# Interface chemistry of a minibinder against a cupin domain

The target is an (S)-ureidoglycine aminohydrolase cupin domain-containing protein.

Target sequence: MKVQQIRQSIGIQGLDDWGTAGLPGTQEIRISGVQKVIPGSEAIDTGVFECTPGTYRRSVKQAEVMHFLAGRGRFTPDGEDTVHFTGGDTLFFAANTEGTWEVDETMRKVYVIF

Starting binder: GMSVVRDGNFFRFVFPAEVDGEEREAVVLVRAYEDLNGELNLNFKIFLAKDFSPLSEEEVPPEVEEMKEIAYEALQ

Co-folded model of the target and the binder:
């Protein structure tokens, strides 16, 4: 079994086109990424994610850790105070954390959904 | 209606899905990988377009086996 590597994740080019997102009637968000499959742990969804500015709902049910490589914006958990982020920040989500993303500058992150 | 985007070991499929009585678009991302036995295998990331909601394995459409065949053929 070989260790997989993404060198300089902030600067990689040619991310896979994952399509679009965004609240109805708002600015269209383009989403892209590179997913890494870990043999023997295929249920863990991990990789590099990028999205352009806009507003969308977080719909991931599982726990998640994300480290932002670039970008700026905020996440407002439903009924809770807004959390602001920029490149270099790390957010930790318990399972069933719902809320709204507001992305001001194209963001890129390393994520682990487990 | 399925549409396909191919790029190396990656495929994106879009198809209609009915969720809570409404027709939505589901996106399936397919990536080939080498499993623990050194054999080619497929991994899927499935979500609803626009809100990026994940779909569980049980919600994956039966057409997935057709998509697997398309992915294997494209890798040859």
């Amino acid at each position: 079994m070989k260790v997989q590597q993404i060198r300089q994740s902030i600067g990689i080019q040619g991310l896979d086109d994952w399509g679009t997102a965004g609240l109805p009637g708002t600015q269209e968000i383009r989403i892209s990424g590179v997913q890494k499959v870990i043999p023997g742990s295929e249920a863990i969804d991990t990789g590099v994610f990028e999205c352009t500015p806009g507003t969308y709902r977080r719909s991931v049910k599982q726990a998640e850790v994300m480290h932002f490589l670039a970008g700026r914006g905020r996440f407002t958990p439903d009924g809770e105070d807004t959390v602001h982020f920029t490149g270099g920040d790390t957010l930790f989500f318990a399972a069933n954390t719902e809320g709204t993303w507001e992305v001001d500058e194209t963001m890129r992150k390393v994520y682990v959904i487990f | 209606g399925m549409s396909v985007v191919r790029d190396g070991n990656f495929f994106r499929f879009v198809f209609p899905a009915e969720v809570d009585g409404e027709e939505r678009e589901a996106v399936v991302l397919v990536r080939a990988y080498e499993d623990l036995n050194g054999e080619l295998n497929l991994n899927f990331k499935i979500f609803l377009a626009k809100d990026f909601s994940p779909l569980s394995e049980e919600e994956v459409p039966p057409e997935v086996e057709e998509m697997k065949e398309i992915a294997y053929e494209a890798l040859q």

All structures and binding outcomes here come from computation, not experiment.

## The binder's strands

Round 1 introduces D7->E/Y33->L/D51->L into the binder. D7 lies near the like-charged target D16, Y33 rests on target V37, P39 and E42, hydrogen-bonding to the last, and loop residue D51 grazes target R57 and S59. The predicted verdict on binding is strongly unfavorable. The variant cannot be placed reliably on the target. Losing the tyrosine's ring and hydroxyl is a plausible cause, though not an isolated one.

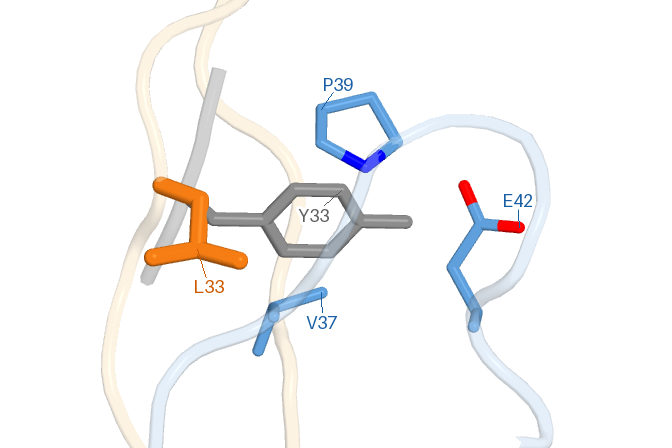
Y33->L overlaid on the earlier pose, with the old side chain gray, the new one orange and target V37, P39 and E42 blue. These views use one predicted model apiece and draw its polar contacts as dashes; a bond that most other predictions lack is treated as absent in the text.

Round 2 makes A17->V/K45->R. A17 has no steady target contact, while K45, on strand 4, touches target W18 and Q35 and forms a salt bridge with target D45. With both in place, predicted binding is about the same, and the starting design stays. Arginine keeps the bridge and trades the other contacts for hydrogen bonds to the backbone of target E42 and I44, perhaps an even exchange.

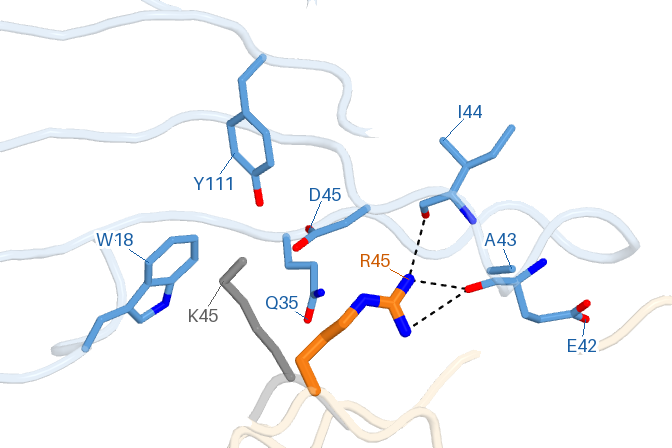
K45->R with target W18, Q35, E42, I44 and D45.

Round 3 tests R12->M on strand 2. R12 lies against target D17 and W18, pairing with the aspartate's charge and hydrogen-bonding to its backbone. Following this mutation, the modelled complex shows severely impaired binding. No dependable pose emerges, probably because methionine preserves a long side chain but neither polar interaction.

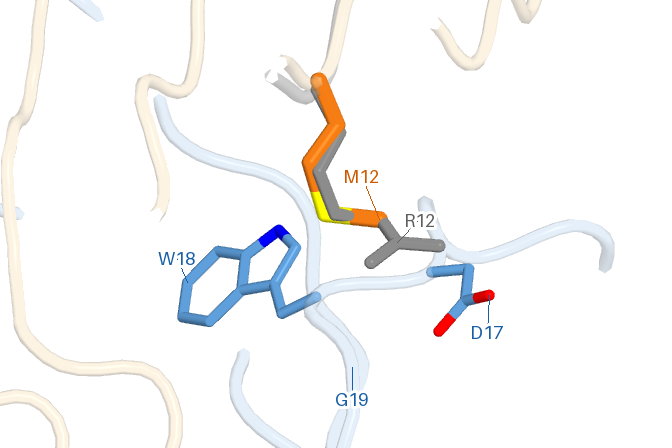
R12->M overlaid on the earlier pose, beside target D17, W18 and G19.

Round 4 replaces the same arginine in R12->L/E34->K/F47->L. E34 skims target P39, and F47 contacts target I31. These mutations are predicted to render the binder far less potent. Its placement is uncertain, and round 3 suggests that losing R12 could suffice.

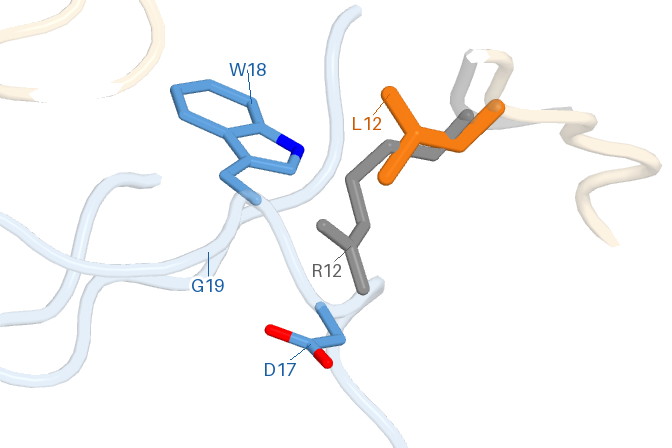
R12->L on the earlier pose, near target D17, W18 and G19.

Round 5 combines D7->L/F10->K/K45->M. D7 neighbors target D16, F10 covers target D16 and W18, and K45 pairs with target D45. The computed verdict is strongly unfavorable. The new contacts are unresolved, but removing both an aromatic contact and a salt bridge may be responsible.

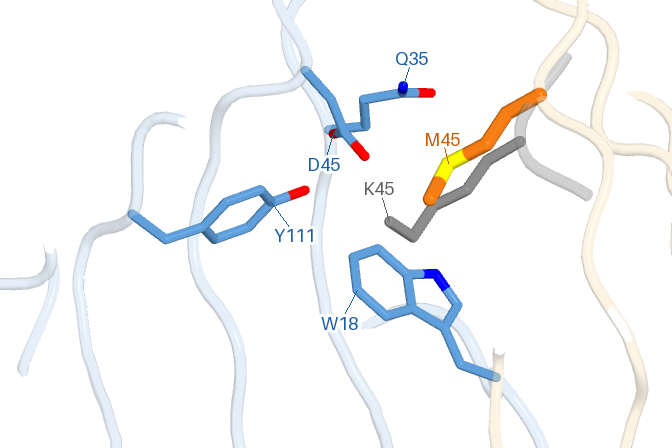
K45->M with target W18, Q35, D45 and Y111.

Round 6 makes D7->K/N43->M, replacing the aspartate beside target D16 and a strand 4 asparagine touching target V37. With these in place, predicted binding is stronger, and this becomes the best design so far. K7 forms a salt bridge with target D16 and hydrogen-bonds to the backbone of target G14, while M43 meets target V37 and E42. Relief of charge repulsion plausibly helps, although methionine may also contribute.

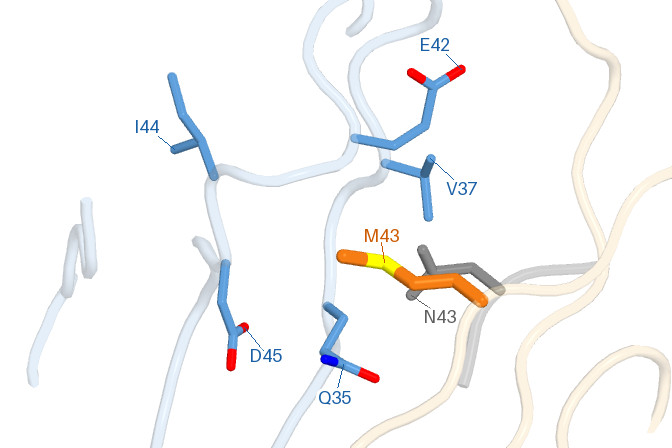
N43->M with target Q35, V37 and E42.

## The loops and neighboring strand positions

Round 7 introduces K45->M/K50->T/F52->H. K45 pairs with target D45, K50 makes backbone hydrogen bonds with target T20 and G22, and loop residue F52 nestles among target W18, I31, F49 and R58. Following these mutations, modelled binding is severely impaired. The pose is unresolved. Losing the salt bridge and putting polar histidine on a largely hydrophobic patch could both matter.

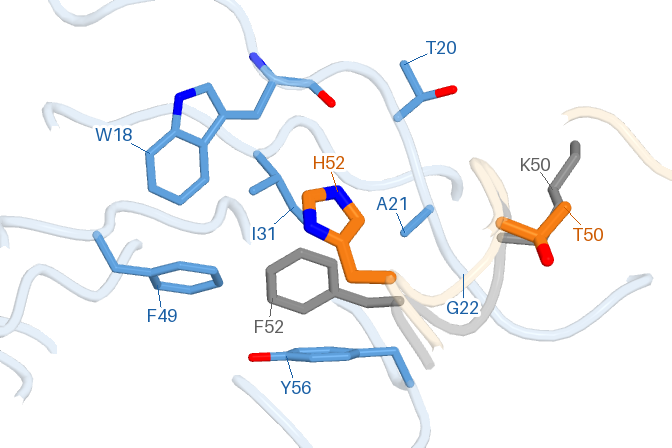
K50->T/F52->H with target W18, T20, G22, I31 and F49.

Round 8 makes F10->W/D35->N/S53->V. F10 sits on target D16 and W18, whereas D35 only brushes target P39, and S53 target R57 and S59. The binder is expected to be far less potent. No clear placement results. Tryptophan may be too bulky here, but its effect is not isolated.

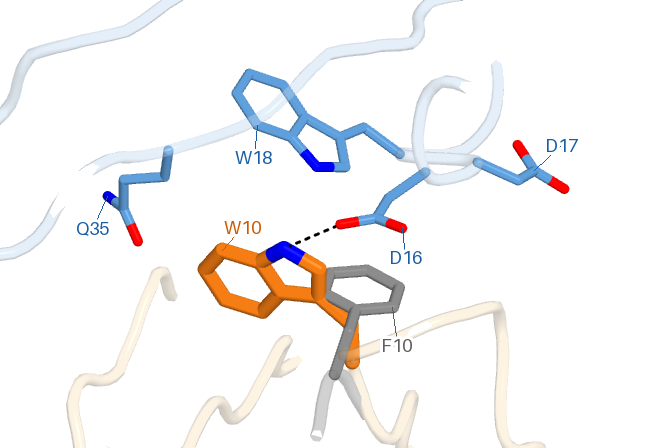
F10->W with target D16, D17, W18 and Q35.

Round 9 tests V28->A, at a strand 3 position without steady target contact. The predicted verdict is favorable, and A28 is carried forward. Alanine makes no steady contact either, although binder M43 now reaches target Q35. The contacts do not clearly explain the gain, which may be indirect.

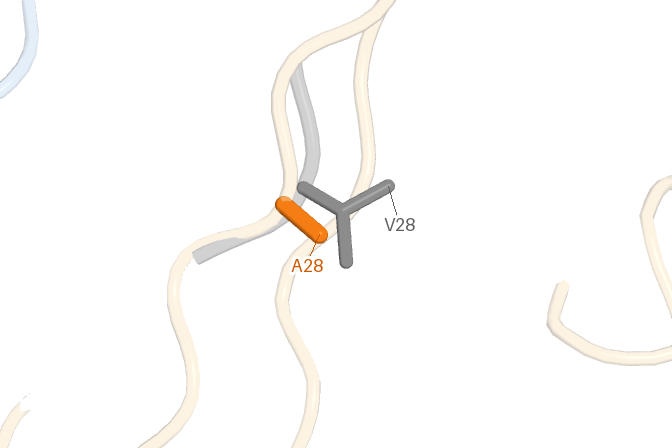
V28->A, with no target residue near enough to draw.

Round 10 introduces L36->Y/M43->V. Loop residue L36 leans on target P39 and G40, and M43 on target Q35 and V37. With these in place, predicted binding is much weaker than for the best design so far. The geometry is uncertain: tyrosine might crowd the target loop, or branched valine might fit poorly.

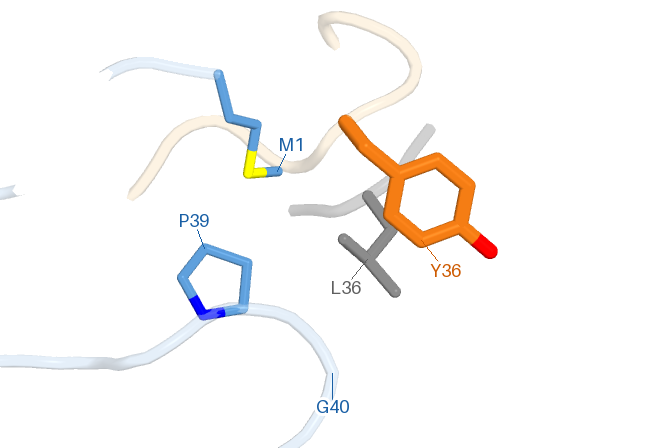
L36->Y on the earlier pose, beside target M1, P39 and G40.

Round 11 makes L36->E/F52->G, replacing the leucine on target P39 and G40 and the ring now against target I31, F49 and Y56. Following these mutations, the modelled complex shows greatly impaired binding. It has no trustworthy pose, plausibly because both loops give up hydrophobic surface.

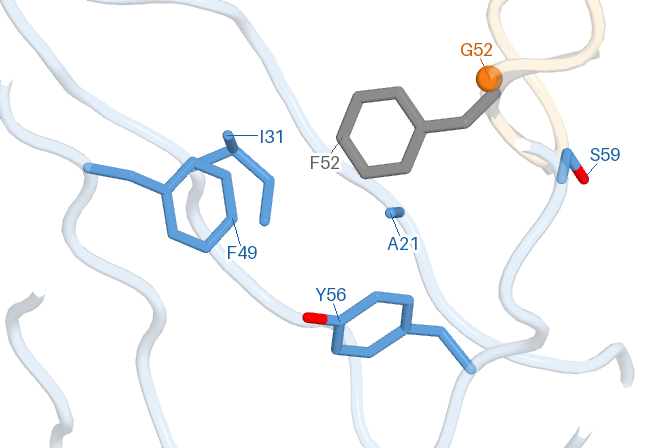
F52->G on the earlier pose, near target I31, F49 and Y56.

## The surface around target W18, V37 and D45

Round 12 combines F10->L/K45->R. Both original residues touch target W18, and K45 also pairs with target D45. The combination is predicted to leave the binder far less potent. Its contacts cannot be assigned. Since R45 is tolerated in round 2, suspicion falls on the lost ring, or on disturbing both neighbors of the tryptophan together.

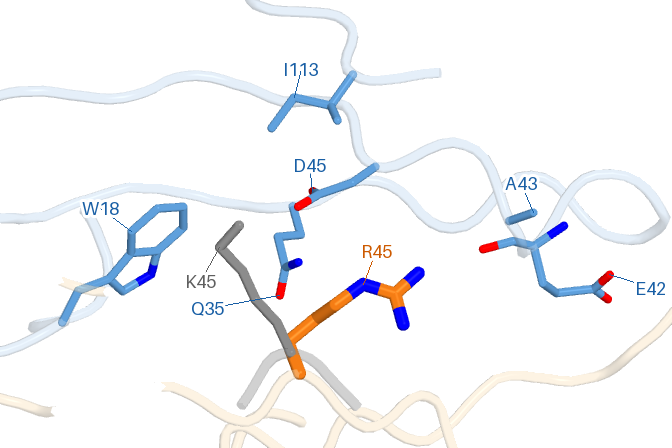
K45->R on the earlier pose, with target W18, Q35 and D45.

Round 13 makes F10->L/K45->R/D51->E, additionally changing an aspartate that grazes target R57. The computed verdict is unfavorable against the best design so far. L10 touches target D16 but not W18, while R45 retains target W18 and D45 and hydrogen-bonds to target Y111. Lost aromatic packing may explain the decline. E51 still only grazes target R57, leaving the milder drop than in round 12 unexplained.

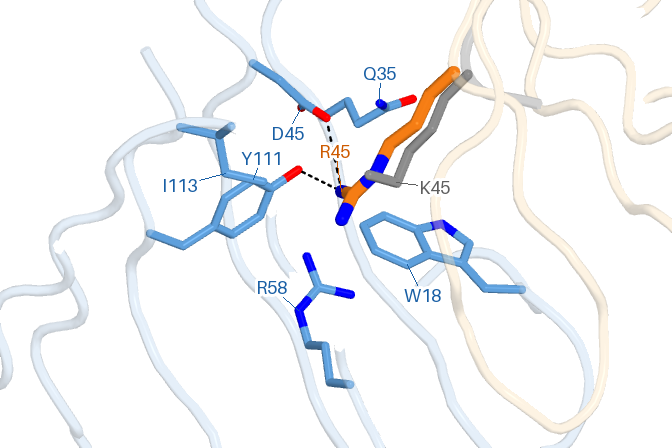
K45->R with target W18, D45, R58 and Y111.

Round 14 introduces R31->T/M43->A/P54->Q. R31, on strand 3, pairs with target D16 and hydrogen-bonds to the backbone of target Q35. Both it and M43 touch target V37, and loop residue P54 meets target S59. With these in place, predicted binding is stronger, and all are kept. T31 and A43 still contact target V37, Q54 reaches target V60, and K45 regains close packing with target D45. Smaller side chains may let the sheet settle better, though glutamine could equally contribute.

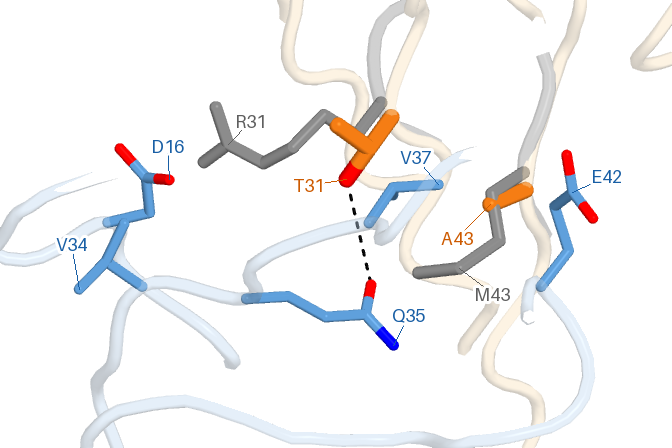
R31->T/M43->A with target D16, Q35, V37 and E42.

Round 15 makes L36->E/K45->R, where L36 contacts target P39 and G40 and K45 contacts target W18, Q35 and D45. Following these mutations, modelled binding is impaired. E36 keeps the loop contacts, while R45 retains its salt bridge but turns from target W18 and Q35 to the backbone of target E42 and I44. That exchange appears neutral in round 2, so glutamate may suit the nonpolar loop surface poorly, although the backgrounds differ.

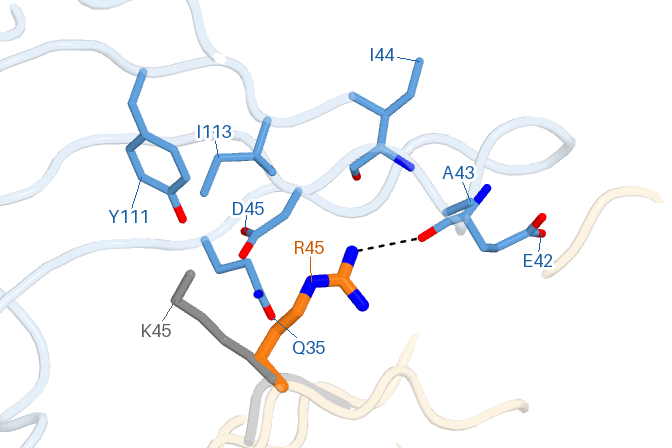
K45->R with target Q35, E42, I44 and D45.

## The flanks of the sheet

Round 16 tests D35->E, lengthening a strand 3 residue that skims target P39 and E42. This mutation is predicted to make the binder less potent. E35 only brushes target P39, but binder Y33 loses its hydrogen bond to target E42, and K45 its packing against target Q35 and D45. The cost therefore seems indirect.

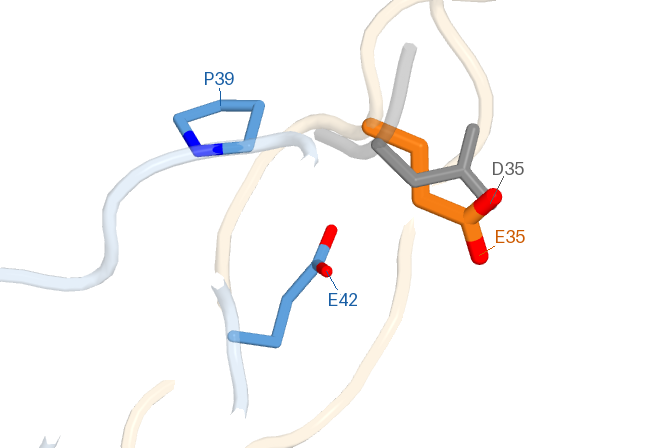
D35->E with target P39 and E42.

Round 17 introduces K7->N/D51->N. K7 engages target D16 and the backbone of target G14, while D51 grazes target R57 and R58. The predicted verdict is neutral, and neither mutation is kept. N7 hydrogen-bonds to target D16, and N51 remains peripheral. A neutral hydrogen-bond donor may thus serve about as well as a positive charge at position 7.

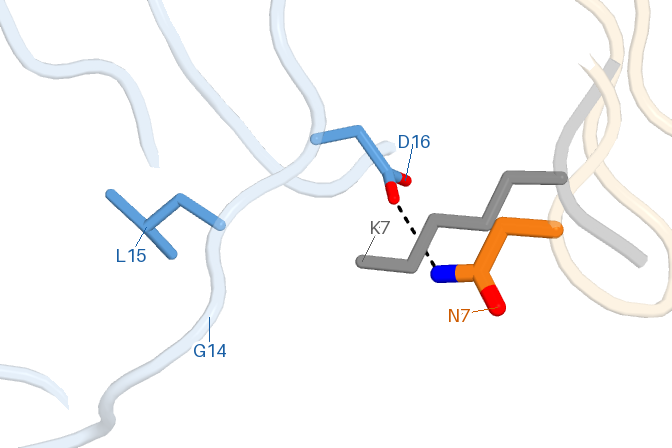
K7->N with target G14, L15 and D16.

Round 18 makes A43->N/F52->L. A43 touches target V37, and F52 lies against target W18, I31 and F49. With both in place, predicted binding is stronger, and both are kept. N43, the starting residue, adds a hydrogen bond to the backbone of target E42, and L52 fits among target A21, I31, F49, Y56 and R58. Binder D51 now rests on target R57 and S53 hydrogen-bonds to the backbone of target S59, although K45 nears the like-charged target R58. Better loop seating, the asparagine's bond, or both may explain the gain.

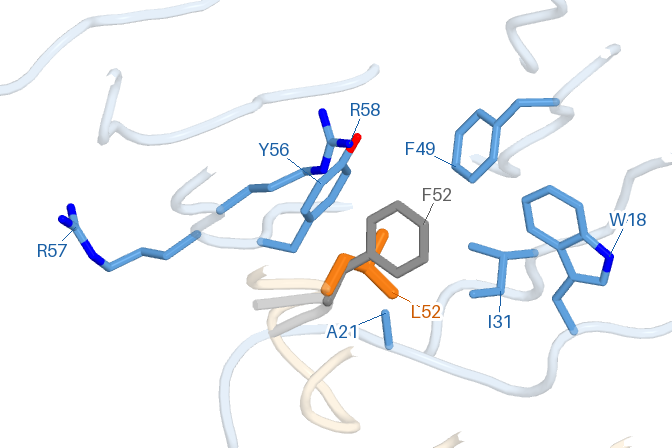
F52->L with target W18, A21, I31, F49, Y56 and R58.

## The whole interface

The best design overall comes from round 18. It carries D7->K/V28->A/R31->T/F52->L/P54->Q and is predicted to bind far better than the start, with a confidently modelled interface.

Final binder: GMSVVRKGNFFRFVFPAEVDGEEREAVALVTAYEDLNGELNLNFKIFLAKDLSQLSEEEVPPEVEEMKEIAYEALQ

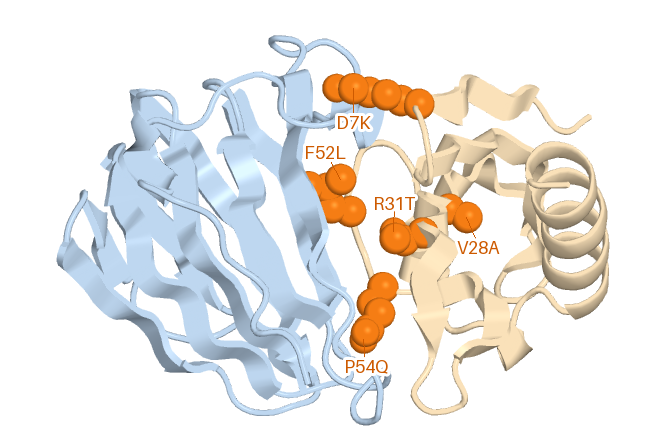
The final complex, with the target pale blue, the binder pale orange and side chains that differ from the start as orange spheres.

The predictions favor a binder that surrounds target W18 with F10, L29, R12 and K45 while complementing the nearby acids. This means arginine at 12 for target D17, a positive side chain at 45 for target D45, and lysine or perhaps asparagine at 7 for target D16. Along target V37 to E42, they favor Y33, a nonpolar L36 and compact residues such as T31 and N43, with alanine at the noncontacting position 28. Leucine at 52 suits the hydrophobic patch around target I31 and F49, while S53 and Q54 hydrogen-bond along target S59 to Q62, and binder E59 pairs with target K61.

Single mutations argue against removing R12 or lengthening D35. Less certainly, because they come from combined mutations, the predictions also discourage replacing F10 or Y33, neutralizing K45, placing glutamate or tyrosine at 36, and putting histidine or glycine at 52.